# Nanobody replacements against a bacterial peptidoglycan-binding protein

The target is a bacterial peptidoglycan-binding protein.

Target sequence: MTSRELFDRAIEVVLEHEGDTYTDNPVDRGGPTKFGIAQRWNPDLDVASLTRERAIEVYWERYWRGQRYEFLPEAIAIKVFDLAVNLGNKTAVTCLQRALQASGLRVVIDGILGTETCGAAEQADQKALMAALRSEAAGEYRLRVARSADQIVFQGGWLNRAYA

Starting nanobody, numbered sequentially along its chain: QVQLQESGGGLVQPGGSLRLSCAASGSIFGDVFDGWYRQAPGKQRELVAAIYDDVEPWYADSVKGRFTISRDNAKNTVYLQMNSLKPEDTAVYYCTAIYVGLKEEYWGQGTQVTVSS

In silico complex, binder last:
């Protein structure tokens, strides 16, 4: 499976979670958002006018390409990418690395998706790894609310995403 | 952590040229959105040029054809070549680095560009 073929599967999951609604919620730290693409992090785009097709290419170009997701087992790659879209790449990879340690595998927790982390993900019991990864993601979302109470409006959706 | 340092600003006559440099300490170039913003006195900050790896550079309409953004990954430096300068280009110019996947944003302290006769 090519990196693009895996991405095409992963992006369908992401867009199912993000939907197609333009929002400008004042408590959303990313500002105006469409297809899960926030104006703050993409200042050269006109987010309000994004098409679905352009949004997919933004995800490919800015979020997926070069991040080594294609070297993870498919289900893990899709989950980590979905989390990275919302939590940021470094935080999502940290969740994976902690999940790997919880599964008994030695990896450095550095937020970098390198050959050690990818190799450990291939060796791990996939069911156990997915369960641990979901738990780590849920923990991260709870911490974000604990640090900034105005984020509580997102918690239900974030926890649903973590355990999906 | 990333620190950005602009240089190359100054006083120039209309029609002149300047090249701004933005040197980064840290490991953020190549995987990030790099941009140049400007802010004239009493005005809001505006994005004037941007570069993202493997994509065509973006330019504001007011600078298209006159400004060119480029990146030297070996030197961790982003450049803004400004040609055919006009008085309305007078502003403080800031470089930025946004690591989109990390949702992290870094700014330089700014460098003054003044275009006057």

All structures and changes in binding described here are computed predictions, not laboratory measurements.

## The CDR2 and CDR3 loops

Q: Does replacing the binder's Lys103 with Gln leave predicted binding unchanged?

A: No, predicted binding goes down. Lys103 to Gln trades a long, positively charged side chain in CDR3 for a shorter, neutral amide. Neither this mutant nor the starting design can be placed reliably on the target, so no particular contact explains the loss. The starting design remains the parent sequence, the best so far and the basis for the next mutant.

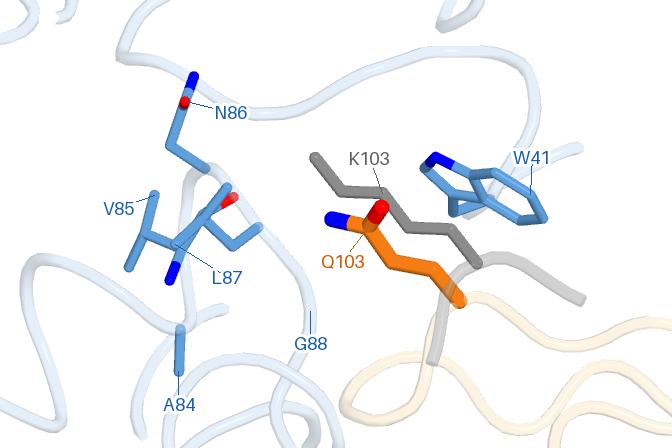
Binder Lys103 to Gln, with the old side chain in gray, the new one in orange, and target residues including Trp41, Val85, Asn86 and Gly88 in blue. Each close-up shows one of several predicted models, with close polar atoms joined by dashes; the description keeps to bonds found in a majority of the models.

Q: Is Tyr52 to Ile, in CDR2, predicted to make this binder stickier to the target?

A: No, it is modelled as less sticky. Isoleucine offers a branched hydrocarbon in place of an aromatic ring and its hydroxyl. With the binding geometry uncertain before and after, there is no telling which feature matters. Tyr52 stays.

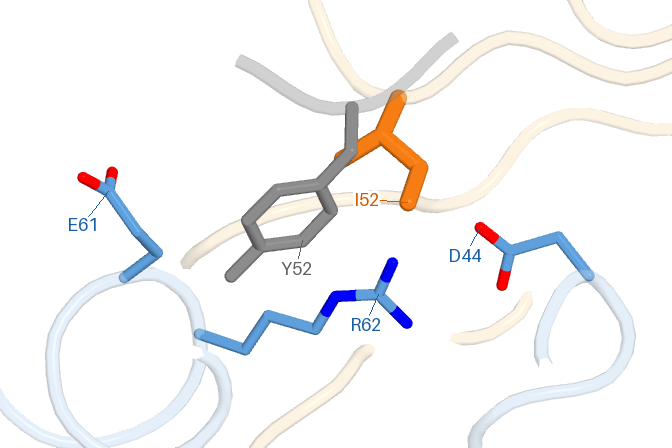
Binder Tyr52 to Ile, shown with target Asp44, Glu61 and Arg62.

Q: Can you say whether Glu56 to Ser, in the binder's CDR2, raises predicted binding?

A: It doesn't; it lowers predicted binding. The replacement shortens the side chain and removes a negative charge, but neither version docks convincingly enough to suggest a cause. The parent sequence keeps Glu56.

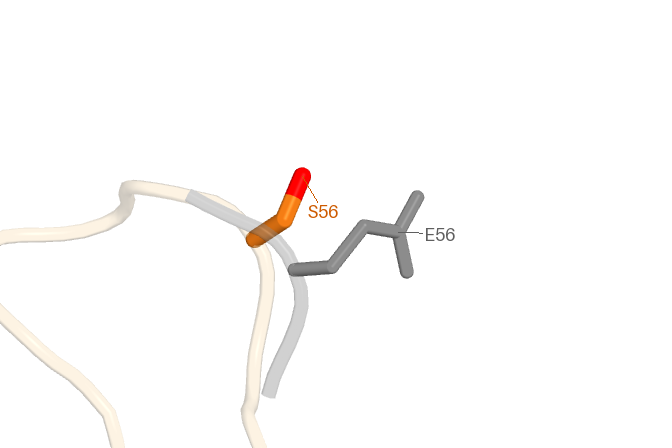
Binder Glu56 to Ser, with no target residue near enough to be drawn.

Q: With the binder replacement Tyr52 to Met, is modelled binding tightened or loosened?

A: Loosened, by the look of the prediction. Flexible methionine, like branched isoleucine, falls short of tyrosine. This hints that a hydrophobic side chain alone is not enough here, although there are no dependable contacts to confirm it.

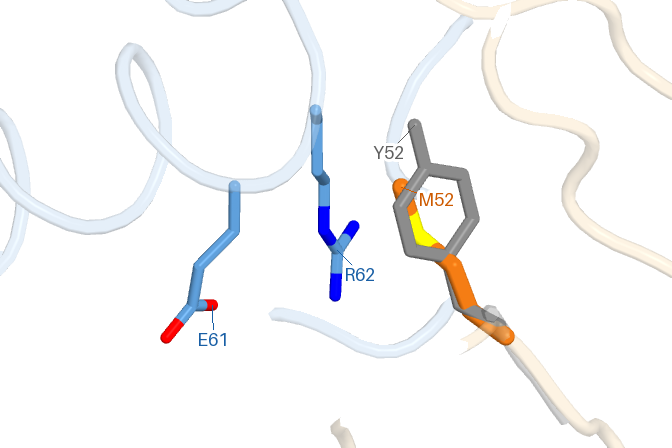
Binder Tyr52 to Met, shown with target Glu61 and Arg62.

Q: Do Ile98 to Thr and Val100 to Tyr, made together in the binder's CDR3, leave predicted binding unchanged?

A: No, predicted binding falls. One position becomes smaller and more polar while the other gains a large ring. The binder's placement remains uncertain, and the two effects cannot be separated. Neither replacement is kept.

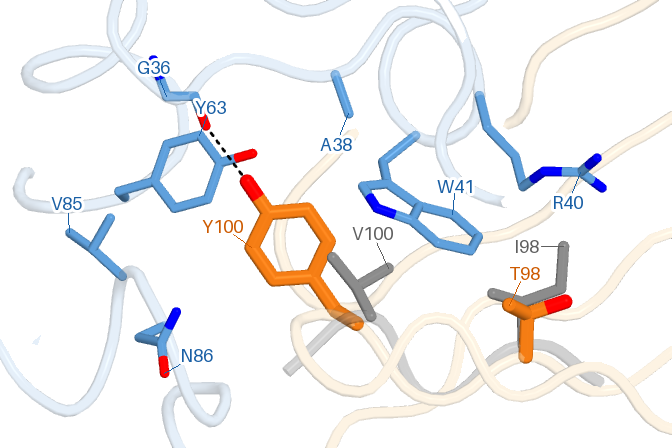
Binder Ile98 to Thr and Val100 to Tyr, with the old binder laid onto the new pose, among target residues including Arg40, Trp41 and Tyr63.

Q: Is Glu104 to Tyr, in CDR3, expected to make the binder stickier?

A: No, it is expected to be less sticky. An acidic side chain gives way to a neutral aromatic one, but without a trustworthy arrangement for either complex, the reason stays open. The parent sequence is still the starting design.

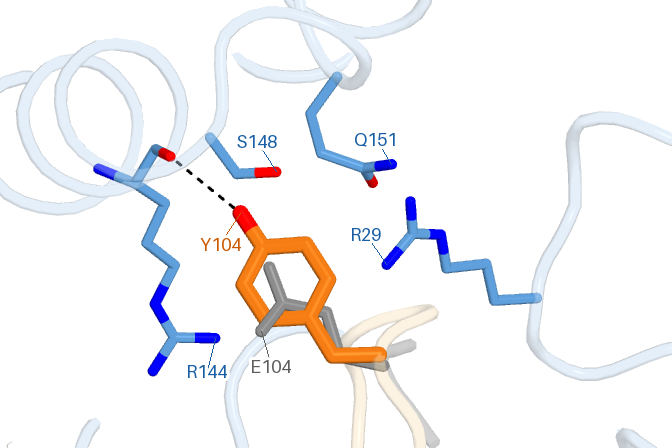
Binder Glu104 to Tyr, with the old binder laid onto the new pose, beside target Arg29, Arg144, Ser148 and Gln151.

## Around target Trp41, Asp44 and Lys90

Q: Would you say that Val100 to Pro, in the binder's CDR3, raises predicted binding?

A: It does, and this mutant becomes the parent sequence. The valine version has no well-defined position on the target, whereas Pro100 is modelled against target Trp41, Arg62 and Tyr63, all in helices. Proline's compact ring often sits well against aromatic side chains, and it also restricts the backbone. Either property could help CDR3 settle on this patch.

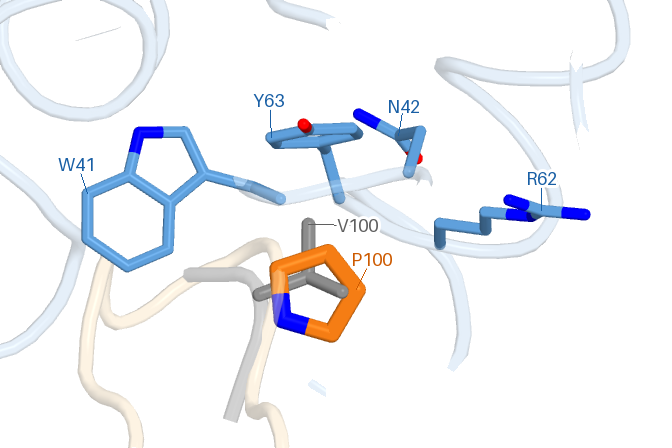
Binder Val100 to Pro, shown with target Trp41, Asn42, Arg62 and Tyr63.

Q: With Phe33 to Tyr in the binder's CDR1 and Glu105 to Asp in its CDR3, is predicted binding tightened or loosened?

A: Loosened, according to the model. In the parent sequence, Phe33 rests on target Pro43 and Asp44, while Glu105 forms a salt bridge with target Arg40 and lies against Trp41. The mutant can no longer be placed with confidence. The shorter aspartate may struggle to reach Arg40, or the added hydroxyl may fit poorly, but this pair cannot tell us which. Both replacements are dropped.

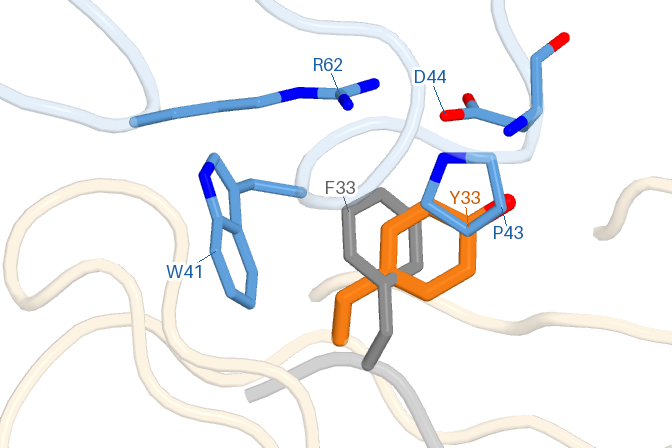
Binder Phe33 to Tyr, shown with target Trp41, Pro43, Asp44 and Arg62.

Q: Does Leu102 to Asn, in the binder's CDR3, leave computed binding unchanged?

A: No, computed binding goes up. Leucine leans on target Asn89 and Lys90, whereas asparagine makes a hydrogen bond to the backbone of Lys90. An amide plausibly suits this polar stretch of helix better than a hydrocarbon of similar size. Asn102 joins Pro100 in the parent sequence.

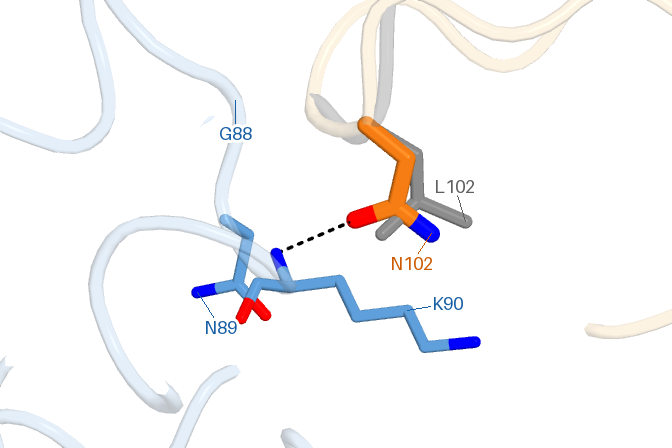
Binder Leu102 to Asn, shown with target Gly88, Asn89 and Lys90.

Q: Does Trp58 to Asn, in CDR2, make the binder stickier in the model?

A: No, it is predicted to be less sticky. Both side chains touch target Asp44, but in the mutant the binder's framework residue Leu47 loses its contact with target Pro43. The broad indole ring may support the neighbouring packing in a way that a small amide cannot. Trp58 is retained.

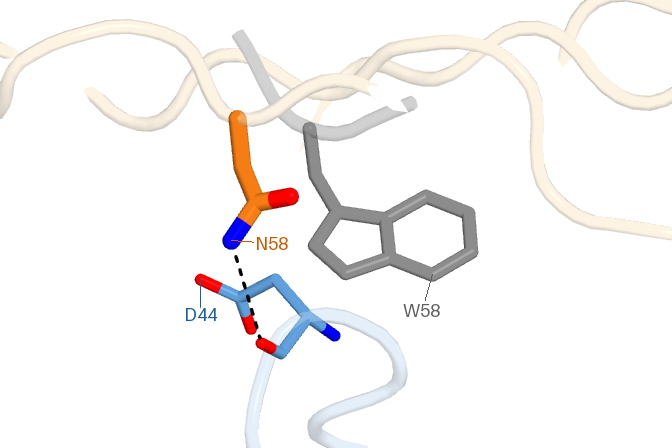
Binder Trp58 to Asn, shown with target Asp44.

Q: Can you say whether Glu105 to Tyr, in the binder's CDR3, raises predicted binding?

A: It doesn't; predicted binding drops sharply. Glutamate pairs with the positive charge of target Arg40 and lies along Trp41, while the tyrosine mutant has no reliable docking arrangement. A neutral ring cannot form that salt bridge, which is a likely reason for the loss, though its bulk may also matter. Glu105 stays.

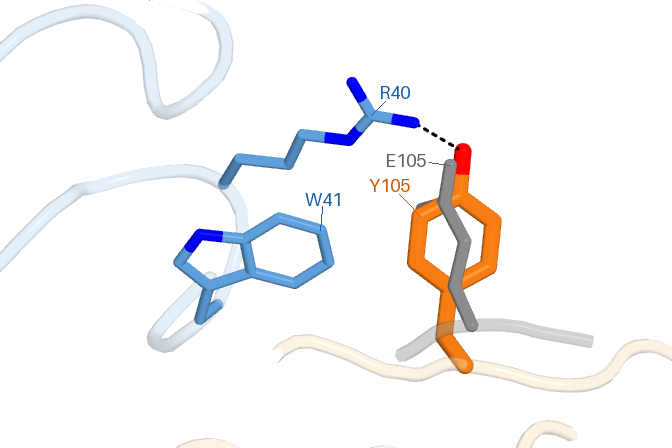
Binder Glu105 to Tyr, shown with target Arg40 and Trp41.

Q: With Pro100 to Arg in the binder's CDR3, is modelled binding tightened or loosened?

A: Greatly loosened, going by the prediction. Proline nestles against target Trp41, Arg62 and Tyr63, but with arginine the whole placement becomes uncertain. The replacement frees the backbone and brings a long, positive side chain to a site that already holds Arg62, so flexibility, crowding and repulsion are all possible causes. Pro100 is kept.

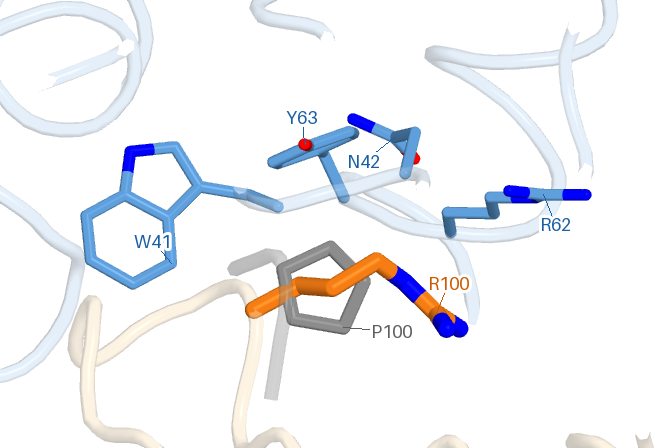
Binder Pro100 to Arg, shown with target Trp41, Asn42, Arg62 and Tyr63.

## Around target Pro43, Arg62 and Tyr63

Q: Do Tyr52 to Asp in the binder's CDR2 and Ile98 to Leu in its CDR3 leave predicted binding unchanged?

A: No, predicted binding falls steeply. In the parent sequence, Tyr52 hydrogen-bonds to the backbone of target Glu61 and lies against Arg62, while Ile98 touches target Trp41 and Pro43. The mutant finds no convincing fit. Aspartate may be too short for the hydrogen bond, and leucine's different branching may disturb the packing, but neither is tested alone. Both are discarded.

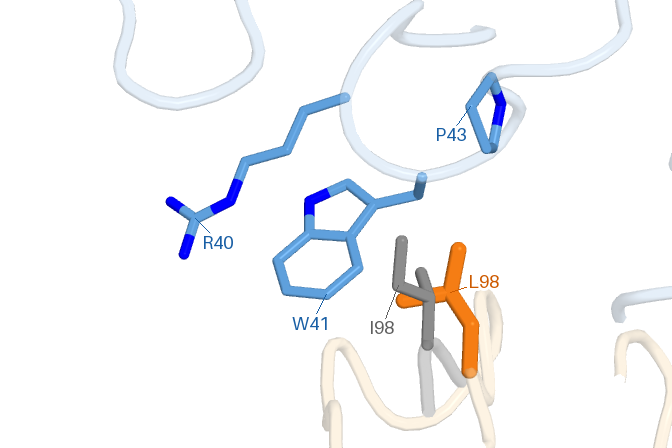
Binder Ile98 to Leu, shown with target Arg40, Trp41 and Pro43.

Q: Is Ile98 to Val, in CDR3, predicted to make the binder stickier?

A: No, less sticky is the prediction. Valine, one carbon smaller, still touches target Trp41 but no longer reaches Pro43. Elsewhere, binder Glu104 gains a salt bridge with target Lys90, which apparently does not compensate. Isoleucine's reach across both residues seems useful, and it stays.

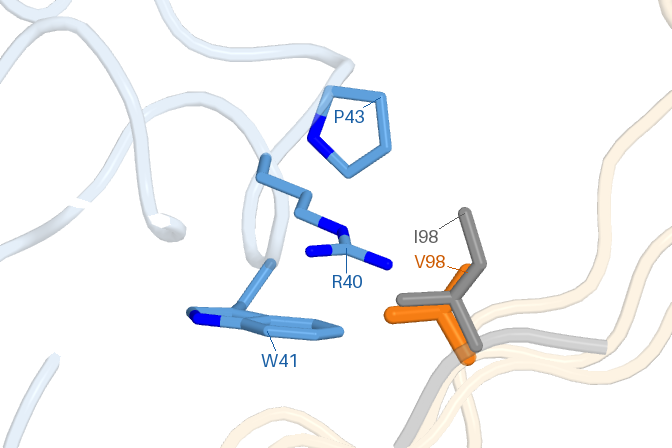
Binder Ile98 to Val, shown with target Arg40, Trp41 and Pro43.

Q: Would you say that Phe33 to Tyr alone, in the binder's CDR1, raises predicted binding?

A: It doesn't; it lowers predicted binding a great deal. Phenylalanine contacts target Pro43, Asp44 and Arg62. Tyrosine keeps the first two, loses Arg62 and adds a hydrogen bond to the Asp44 backbone. Meanwhile, binder Phe29 meets target Ile112, and binder Pro100 parts from target Trp41. Accommodating the hydroxyl may shift the binder at the expense of more valuable packing, so a new hydrogen bond need not be a net gain. The parent sequence is unchanged.

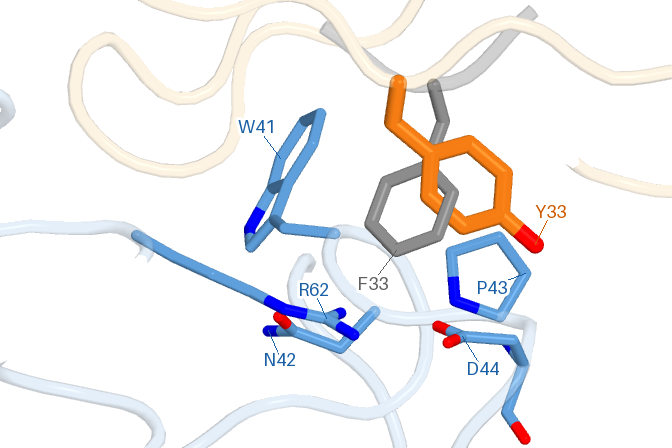
Binder Phe33 to Tyr, shown with target Trp41, Asn42, Pro43, Asp44 and Arg62.

Q: With Phe33 to Leu in the binder's CDR1, is modelled binding tightened or loosened?

A: Greatly tightened, by the look of the prediction. Leucine holds on to target Pro43 and Asp44 and gives up Arg62. Elsewhere, binder Leu47 now reaches Asp44, binder Asn102 settles against target Lys90, and binder Glu104 forms a salt bridge with that same lysine. A smaller hydrophobic side chain may let the surrounding surfaces close together, which would also fit the poor showing of the larger tyrosine. Leu33 enters the parent sequence.

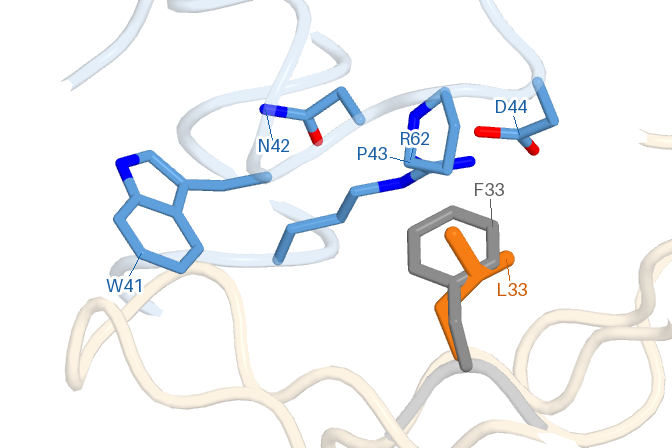
Binder Phe33 to Leu, shown with target Trp41, Asn42, Pro43, Asp44 and Arg62.

Q: Do Val55 to Ser in the binder's CDR2 and Gly101 to Ala in its CDR3 leave predicted binding unchanged?

A: No, predicted binding goes up, and both are carried forward. Position 55 makes no consistent contact with the target as either valine or serine. Ala101 preserves glycine's backbone-to-backbone hydrogen bond with target Asn89 and adds packing against target Tyr63. The new methyl group is a tempting explanation, but the replacements come together, so an indirect contribution from Ser55 cannot be excluded.

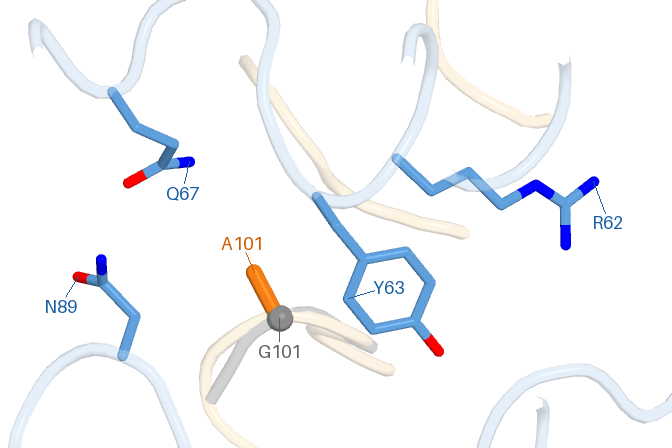
Binder Gly101 to Ala, shown with target Arg62, Tyr63, Gln67 and Asn89.

## The interface as a whole

The best design combines Phe33 to Leu, Val55 to Ser, Val100 to Pro, Gly101 to Ala and Leu102 to Asn. Its predicted binding is far better than that of the starting design, and its interface is modelled with confidence.

Its sequence is: QVQLQESGGGLVQPGGSLRLSCAASGSIFGDVLDGWYRQAPGKQRELVAAIYDDSEPWYADSVKGRFTISRDNAKNTVYLQMNSLKPEDTAVYYCTAIYPANKEEYWGQGTQVTVSS

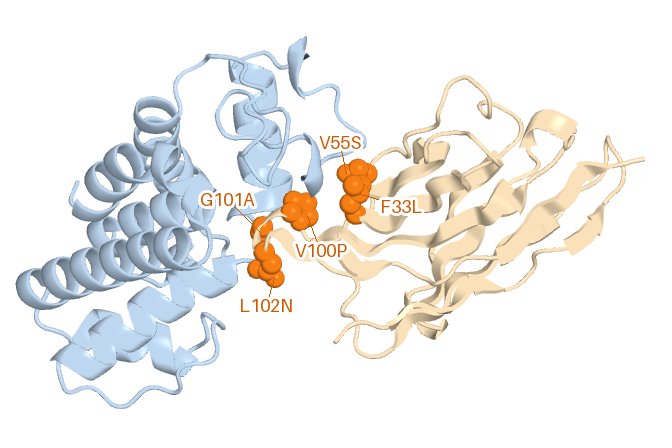
The whole final complex, with the target in pale blue, the binder in pale orange and the side chains that differ from the start as orange spheres.

The predictions favor a CDR3 that gathers around target Trp41. Binder Ile98 spans that residue and Pro43, while the compact, rigid Pro100 fits against Trp41, Arg62 and Tyr63. The small Ala101 touches Tyr63 and bonds through its backbone to target Asn89. Binder Lys103 lies against Trp41 and Gly88 and hydrogen-bonds to the backbone of target Val85 and Asn86. Near the target's positive charges, polar and acidic partners are favored: binder Glu105 for Arg40, and binder Asn102 and Glu104 for Lys90. In the best design, Asn102 rests against that lysine, and its earlier hydrogen bond is no longer seen.

At target Pro43 and Asp44, the predictions favor a medium-sized aliphatic side chain at binder position 33, alongside framework Leu47 and the large ring of Trp58, which also hydrogen-bonds to the Asp44 backbone. Binder Tyr52 supplies a ring for target Glu61 and Arg62 and a hydroxyl for the Glu61 backbone. Binder Asp31 hydrogen-bonds to target Gln67, although no mutant tests its importance.

On the same computed evidence, the binder replacements to avoid most are tyrosine at 33 or 105, arginine at 100, and aspartate at 52 combined with leucine at 98. Shrinking Ile98 to valine or Trp58 to asparagine is also disfavored, as are the replacements tried at Tyr52, Glu56, Lys103 and Glu104 in the starting design, where the geometry is too uncertain to show why.